# Shaping a minibinder against an alcohol dehydrogenase

The target was an alcohol dehydrogenase from Enterobacteriaceae, or possibly one domain of it. Its binding site combined helices, strands and loops, with hydrophobic patches set among charged side chains.

Target sequence: MLWHKLPKSIYFRRGSLPIALDEVITDGHKRALIVTDRFLFNNGYADQITSVLKAAGVETEVFFEVEADPTLTIVRKGADLANSFKPDVIIALGGGSPMDAAKIMWVMYEHPETHFEELALRFMDIRKRIYKFPKMGVKAKMVAITTTLRYRF

The starting design was a 65-residue minibinder with three helices and a short strand near its end.

Starting sequence: EESIKSFPRPIFILMLESFLEDGDDDDVDELAALAVSSDDEDNYSHLFNHFTDRYLGVKTYDLFQ

Here is the predicted structure of the unmutated complex.
Amino acid sequence: MLWHKLPKSIYFRRGSLPIALDEVITDGHKRALIVTDRFLFNNGYADQITSVLKAAGVETEVFFEVEADPTLTIVRKGADLANSFKPDVIIALGGGSPMDAAKIMWVMYEHPETHFEELALRFMDIRKRIYKFPKMGVKAKMVAITTTLRYRF
Amino acid sequence: EESIKSFPRPIFILMLESFLEDGDDDDVDELAALAVSSDDEDNYSHLFNHFTDRYLGVKTYDLFQ
């Protein structure tokens, strides 16, 4: 098995917030959607991101309604914001809940015909190559900014 | 109303399959089995982050580093 043979440290990409934002700017992104929770939003961490990006001429929007146990309803609301704002980069900010919400929002934004309620029923179809999961990253790239080393995108 | 936590972890791993060649079926099956049955979150997270970076282009940074 490939992943049994690799050291855990080889899979980490480490960096600071300034490095992440510099890469967003130098990659030429112009419209950034930040996905986070109310705690990080209320404590000014989204503002740290948006103030730097706005100063570089990047338009920003923030979706911060993610709760500890996010639902498809709230994630669809986030995807509706993405569809109206049309980001070219989605920045997930936080721990597990914002990361999980951002993943589903990204799929909904890239492929609005995805039937998430039924996707688990199609798991065997995907593994048999009957159903192929659609291509990602066409409308927007994804960047993850995590609050913990153990949780990744 | 359905929690997104009700989606099995393998669905997110299968997102990576859209970028793999047909010859990688054994690696995909092993990753999917780990995602369903493993309680070794450190090993899963390391491998998952590697594949999301390499095949989905999702770069991960630490807020507090």

All structures and binding outcomes here were estimated by computation, and none was measured. Each candidate was made from the best design so far, the incumbent, and compared with it. Changes always refer to binder positions.

## The first helix and flanking loops

The first candidate, P8V, replaced a first-helix proline that had no steady target contact. Computed binding went up, and this became the incumbent. The pose shifted, the valine packed against target Asp100, and binder Asn49 gained a hydrogen bond to target Lys103. Proline lacks the backbone NH used in helical hydrogen bonds, so its removal may also have let the helix settle.

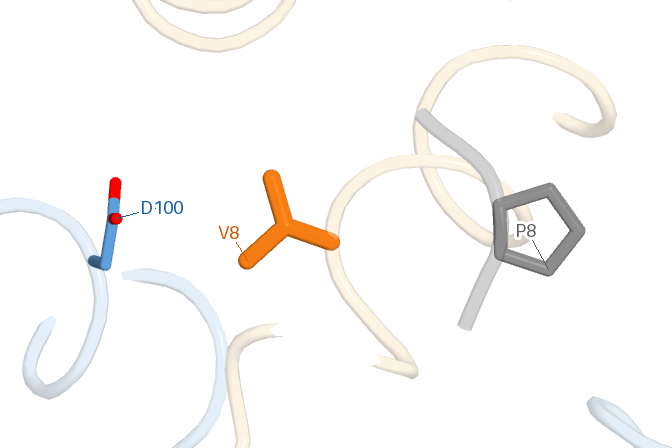
P8V near target Asp100, with the old binder laid onto the new pose, the old side chain gray, the new one orange and target residues blue. Throughout, dashed lines are the polar contacts of just the one model drawn; some don't hold up in repeat predictions, and the text doesn't count them.

In L47Y+L56E+F64L, binder Leu47 had lacked a steady partner, while loop residue Leu56 had touched target Trp106, and Phe64 target Tyr45 and Thr147. The candidate was predicted to bind more weakly. Its pose moved, the tyrosine found no partner, and the glutamate and leucine only grazed target Lys141 and Leu149, respectively. Losing two hydrophobic contacts was a plausible cause.

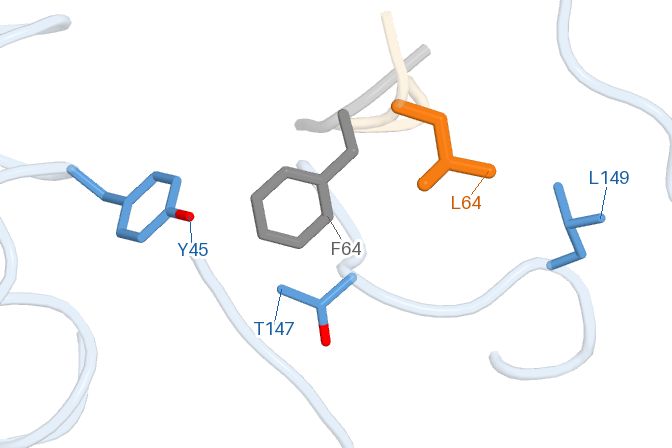
F64L with target Tyr45, Thr147 and Leu149.

S3N+N43T altered binder Ser3, a loop residue hydrogen-bonded to target Asp69, and Asn43, which had no steady contact from the third helix. Computed binding stayed about level, so the incumbent remained. The hydrogen bond disappeared and the threonine found no partner, but a new salt bridge from binder Lys5 to target Asp69 may have compensated.

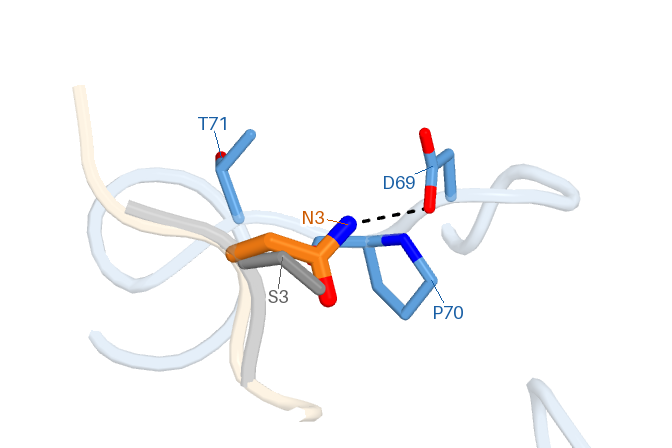
S3N beside target Asp69, Pro70 and Thr71.

Before P10A+I11L+L56M, binder Pro10 had touched target Met124, Ile11 target Phe116 and Phe133, and Leu56 target Trp106. The combination was expected neither to help nor to hurt and was dropped. The alanine met target Phe123, the leucine Ile104 and Phe133, and the methionine Trp106, Phe133 and Met136. Comparable hydrophobic contacts had apparently been exchanged.

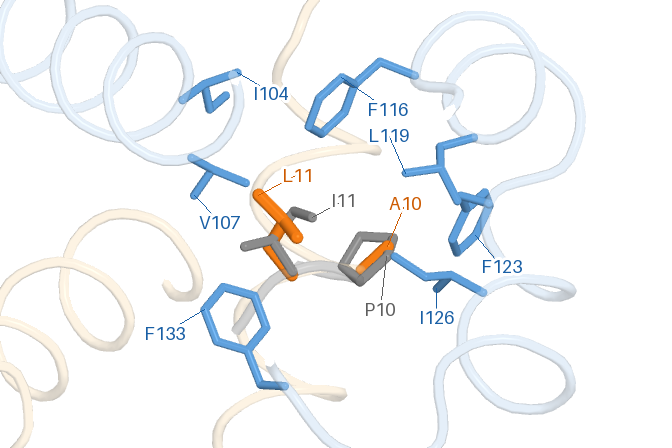
I11L and P10A among target Ile104, Phe116, Phe123 and Phe133.

## The third helix and the strand

P10Q+N49H revisited the proline against target Met124 and replaced third-helix Asn49, which touched target Tyr11 and hydrogen-bonded to Lys103. Predicted to bind more tightly, it became the incumbent. The glutamine packed on target Ala120 and Phe123. The histidine kept the lysine bond and added packing against target Met99 and Tyr151. Either this broader contact or removing another helical proline could have been responsible.

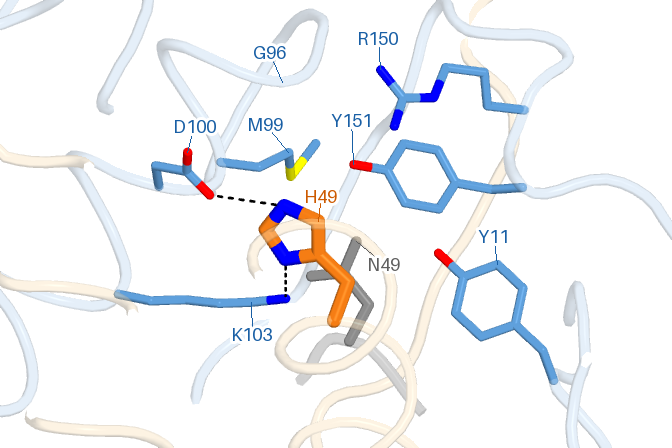
N49H with target Tyr11, Met99, Lys103 and Tyr151.

Q10V+H50L+Y61L replaced that glutamine, binder His50 against target Tyr11 and Phe153, and strand residue Tyr61. The tyrosine had covered a patch including target Ile19, Ala20 and Val143 and hydrogen-bonded to Glu23. Computed binding fell. All three replacements reached fewer partners. Binder Leu61 retained backbone pairing but could not make the Glu23 bond, suggesting that pairing alone did not replace the aromatic ring and hydroxyl.

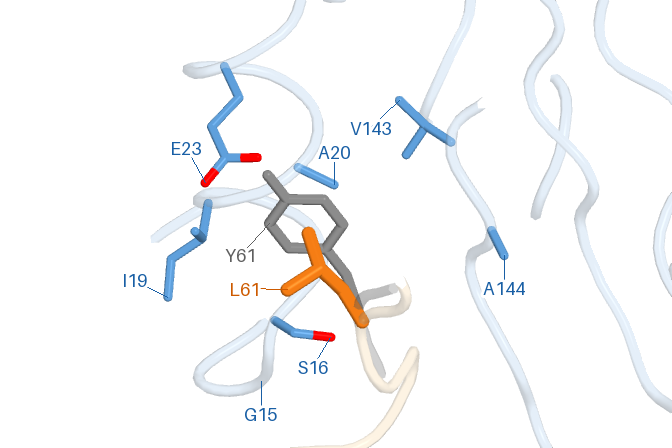
Y61L beside target Ile19, Ala20, Glu23 and Val143.

D62G removed a strand side chain that formed a salt bridge with target Arg13. Computed binding hardly moved, and the aspartate stayed. Glycine preserved the backbone hydrogen bonds to target Gly15 and Leu17, so the salt bridge seemed dispensable.

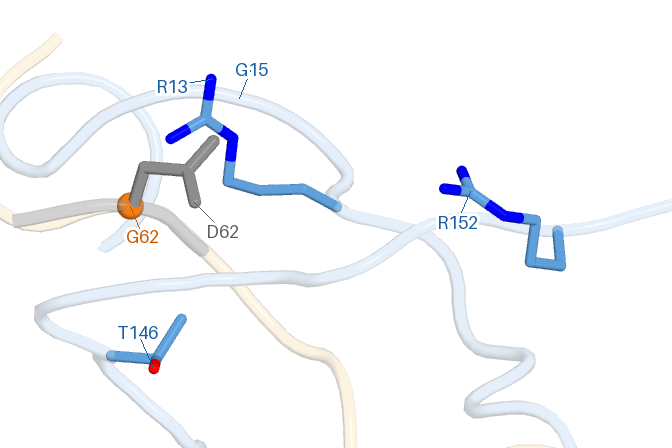
D62G near target Arg13 and Gly15.

E21N+H49R changed first-helix Glu21, which grazed target Ile130, and the histidine lying against target Met99, Lys103 and Tyr151. The pair was expected to hurt. The asparagine only brushed target Arg129, and the arginine abandoned the histidine's contacts, scarcely reaching target Arg152 and Phe153. A long, positive side chain probably suited the neighborhood of a lysine poorly, although this change was not isolated.

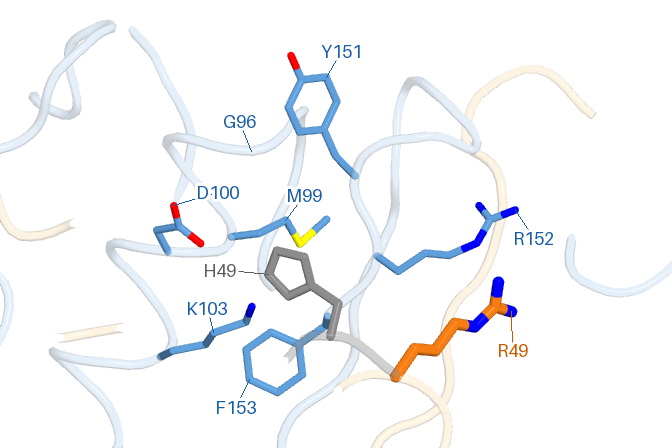
H49R with target Met99, Lys103, Tyr151, Arg152 and Phe153.

## Packing along the helices

In M15P+H50W+F64P, binder Met15 had rested on target Phe133, His50 on target Tyr11 and Phe153, and Phe64 on target Tyr45 and Thr147. Computed binding dropped sharply. The pose shifted and all those contacts vanished, with the tryptophan meeting target Phe12 and binder Pro64 meeting target Leu17. Neighboring first-helix contacts were also lost, consistent with the proline at position 15 distorting that helix.

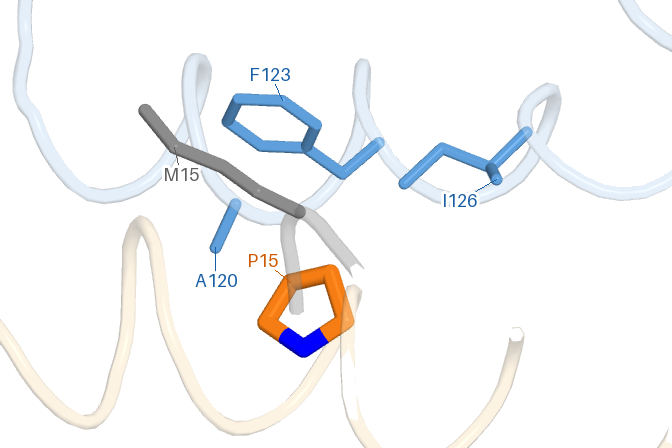
M15P near target Ala120, Phe123 and Ile126, with the old binder laid onto the new pose.

T52W replaced a third-helix threonine that packed against and hydrogen-bonded to target Lys103. This candidate was predicted to bind more weakly. Tryptophan added packing on target Trp106, Val107 and Phe133, but the threonine's bond disappeared, as did contacts from binder Ile4, Ser45 and Phe48. The bulky ring probably displaced its neighbors, showing how local gains can cost contacts elsewhere.

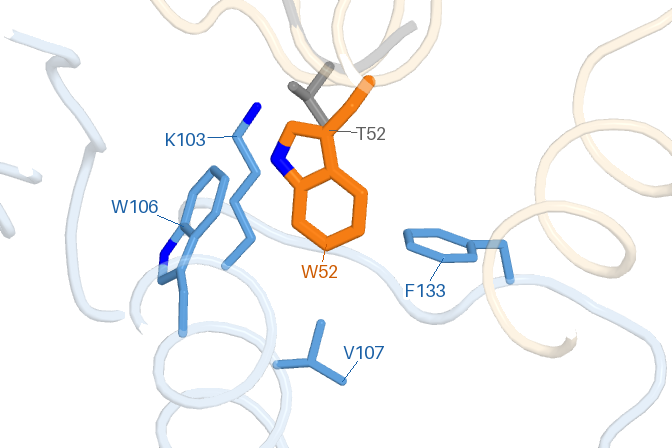
T52W among target Lys103, Trp106, Val107 and Phe133.

H49F changed only the histidine that touched target Met99 and Tyr151 and hydrogen-bonded to Lys103. Computed binding went down. Phenylalanine packed on target Lys103, Ala144 and Tyr151 but could not accept the hydrogen bond. Together with the asparagine and arginine variants, this suggested a preference for a ring that also carried an acceptor.

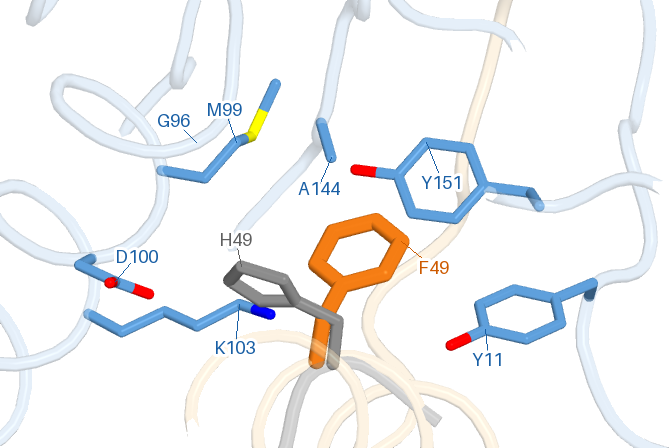
H49F with target Met99, Lys103, Ala144 and Tyr151.

H50Y+R54K altered two third-helix residues: His50, against target Tyr11 and Phe153, and Arg54, which had no steady partner. The changes were expected to help and were carried forward. Both new side chains, along with binder Asp53, packed on target Phe12, although binder Thr52 lost its hydrogen bond. Collective coverage of that ring may have mattered, since the earlier tryptophan at position 50 had also reached it in a candidate that fared poorly.

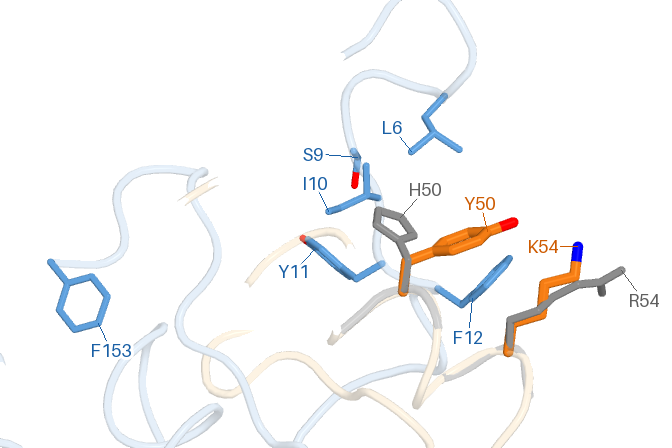
H50Y and R54K around target Tyr11, Phe12 and Phe153.

## Hydrophobic contacts and polar edges

Before F7I+E21Q+D62N, first-helix Phe7 had touched target Leu72, Ile104, Met108, Phe116 and Glu117. Binder Glu21 had no steady partner, and Asp62 formed its salt bridge with target Arg13. Computed binding rose, giving a new incumbent. The isoleucine retained target Leu72, Ile104 and Phe116, the glutamine bonded to the backbone of target Arg129, and the asparagine traded the salt bridge for packing on target Leu149. The smaller residue at position 7 may have allowed closer seating, as binder Ile11 now reached target Val107.

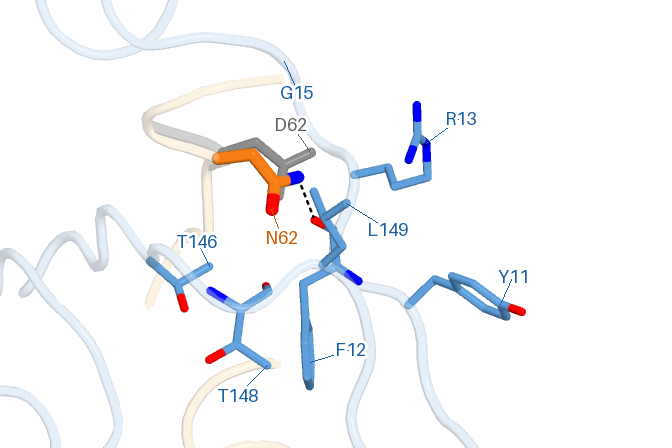
D62N with target Arg13, Gly15 and Leu149.

E17R+L47I replaced first-helix Glu17, which grazed target Ile126 and Arg129, and Leu47, now against target Phe153. The candidate was predicted to bind far more weakly. The arginine still brushed target Ile126 and the isoleucine kept Phe153, while binder Ile11, Met15 and Gln21 lost contacts. Repulsion from nearby target arginines was possible, but the contacts did not explain so large a decline.

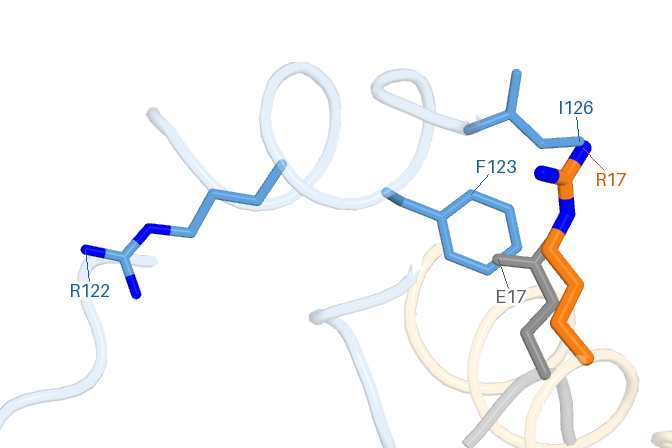
E17R near target Arg122, Phe123 and Ile126.

In L14K+T60A+L63I, first-helix Leu14 had packed on target Leu119 and Tyr131, and strand residue Thr60 on target Phe12 and Ala144. Binder Leu63 had nestled among target Leu17, Tyr45, Leu93, Ile145 and Thr147. These changes were expected to hurt greatly. The lysine placed a charge in a hydrophobic patch, close to the likewise positive target Arg122. The alanine made only glancing contacts, and the isoleucine lost target Leu93. All three could have contributed.

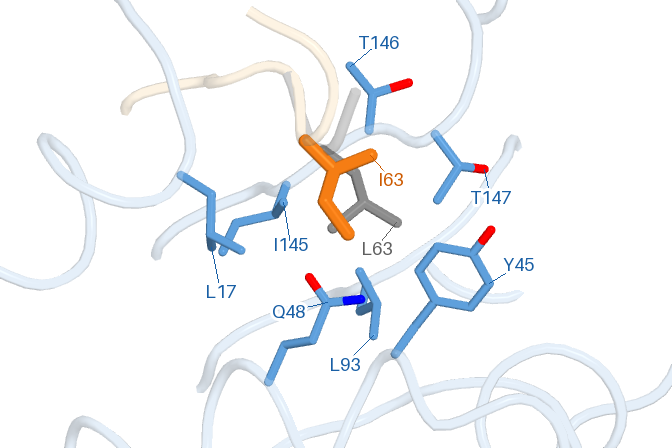
L63I among target Leu17, Tyr45, Leu93, Ile145 and Thr147.

E2I+Q10A+D29K changed loop residue Glu2, backbone-bonded to target Leu72, Gln10, now just grazing target Leu119, and second-helix Asp29, which had no steady partner. Computed binding went up, and the changes were kept. The isoleucine preserved the backbone bond while packing on target Leu72, Ala120 and Leu121. The alanine met target Leu119 and Phe123, and the lysine found no partner. Added hydrophobic coverage probably outweighed the loss of binder Gln21's hydrogen bond.

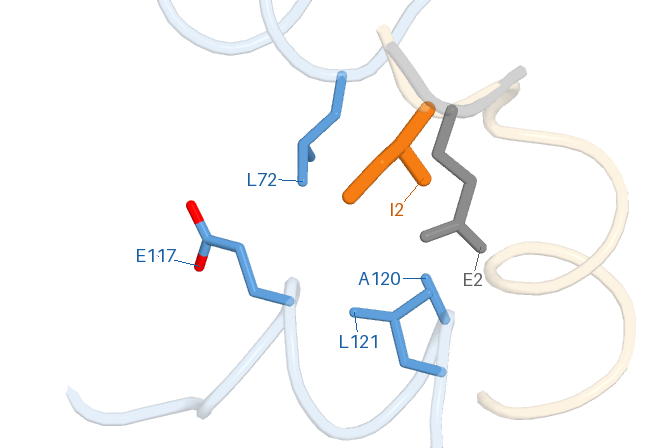
E2I with target Leu72, Glu117, Ala120 and Leu121.

## What the target favored

That last candidate was the best overall. It had a confidently modelled interface and was predicted to bind far more tightly than the starting design.

Final sequence: EISIKSIVRAIFILMLESFLQDGDDDDVKELAALAVSSDDEDNYSHLFHYFTDKYLGVKTYNLFQ

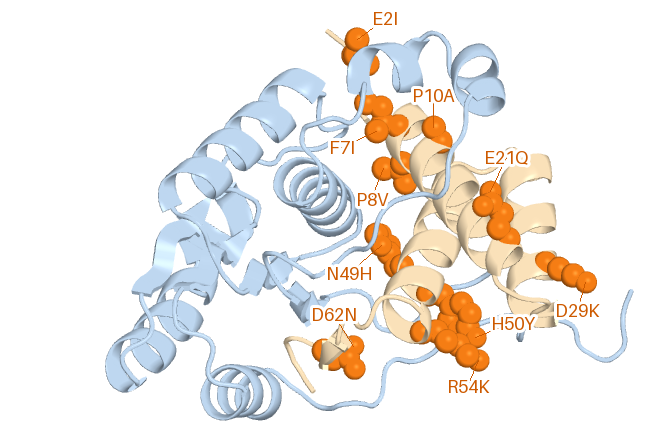
The final complex, with the target pale blue, the binder pale orange and side chains differing from the start shown as orange spheres.

The predictions favored a nonpolar face at binder positions 2, 4, 7, 8, 10, 11, 14 and 15, covering target Leu72, Ile104, Phe116, Leu119, Phe123 and Phe133. In the third helix, they favored histidine at 49 and a small residue such as threonine at 52 beside target Lys103, with tyrosine at 50 near the target's aromatic loop residues. Binder positions 59 to 63 supplied backbone pairing, supported by Tyr61 against target Glu23, Leu63 in its hydrophobic pocket and Phe64 on target Tyr45. Position 62 did not need a charge.

The clearest things to avoid, according to the predictions, were proline at 8, phenylalanine at 49 and tryptophan at 52. Evidence from combined changes also argued, less firmly, against proline at 15, positive charges at 14, 17 or 49, and trimming the side chains at 60, 61 and 64.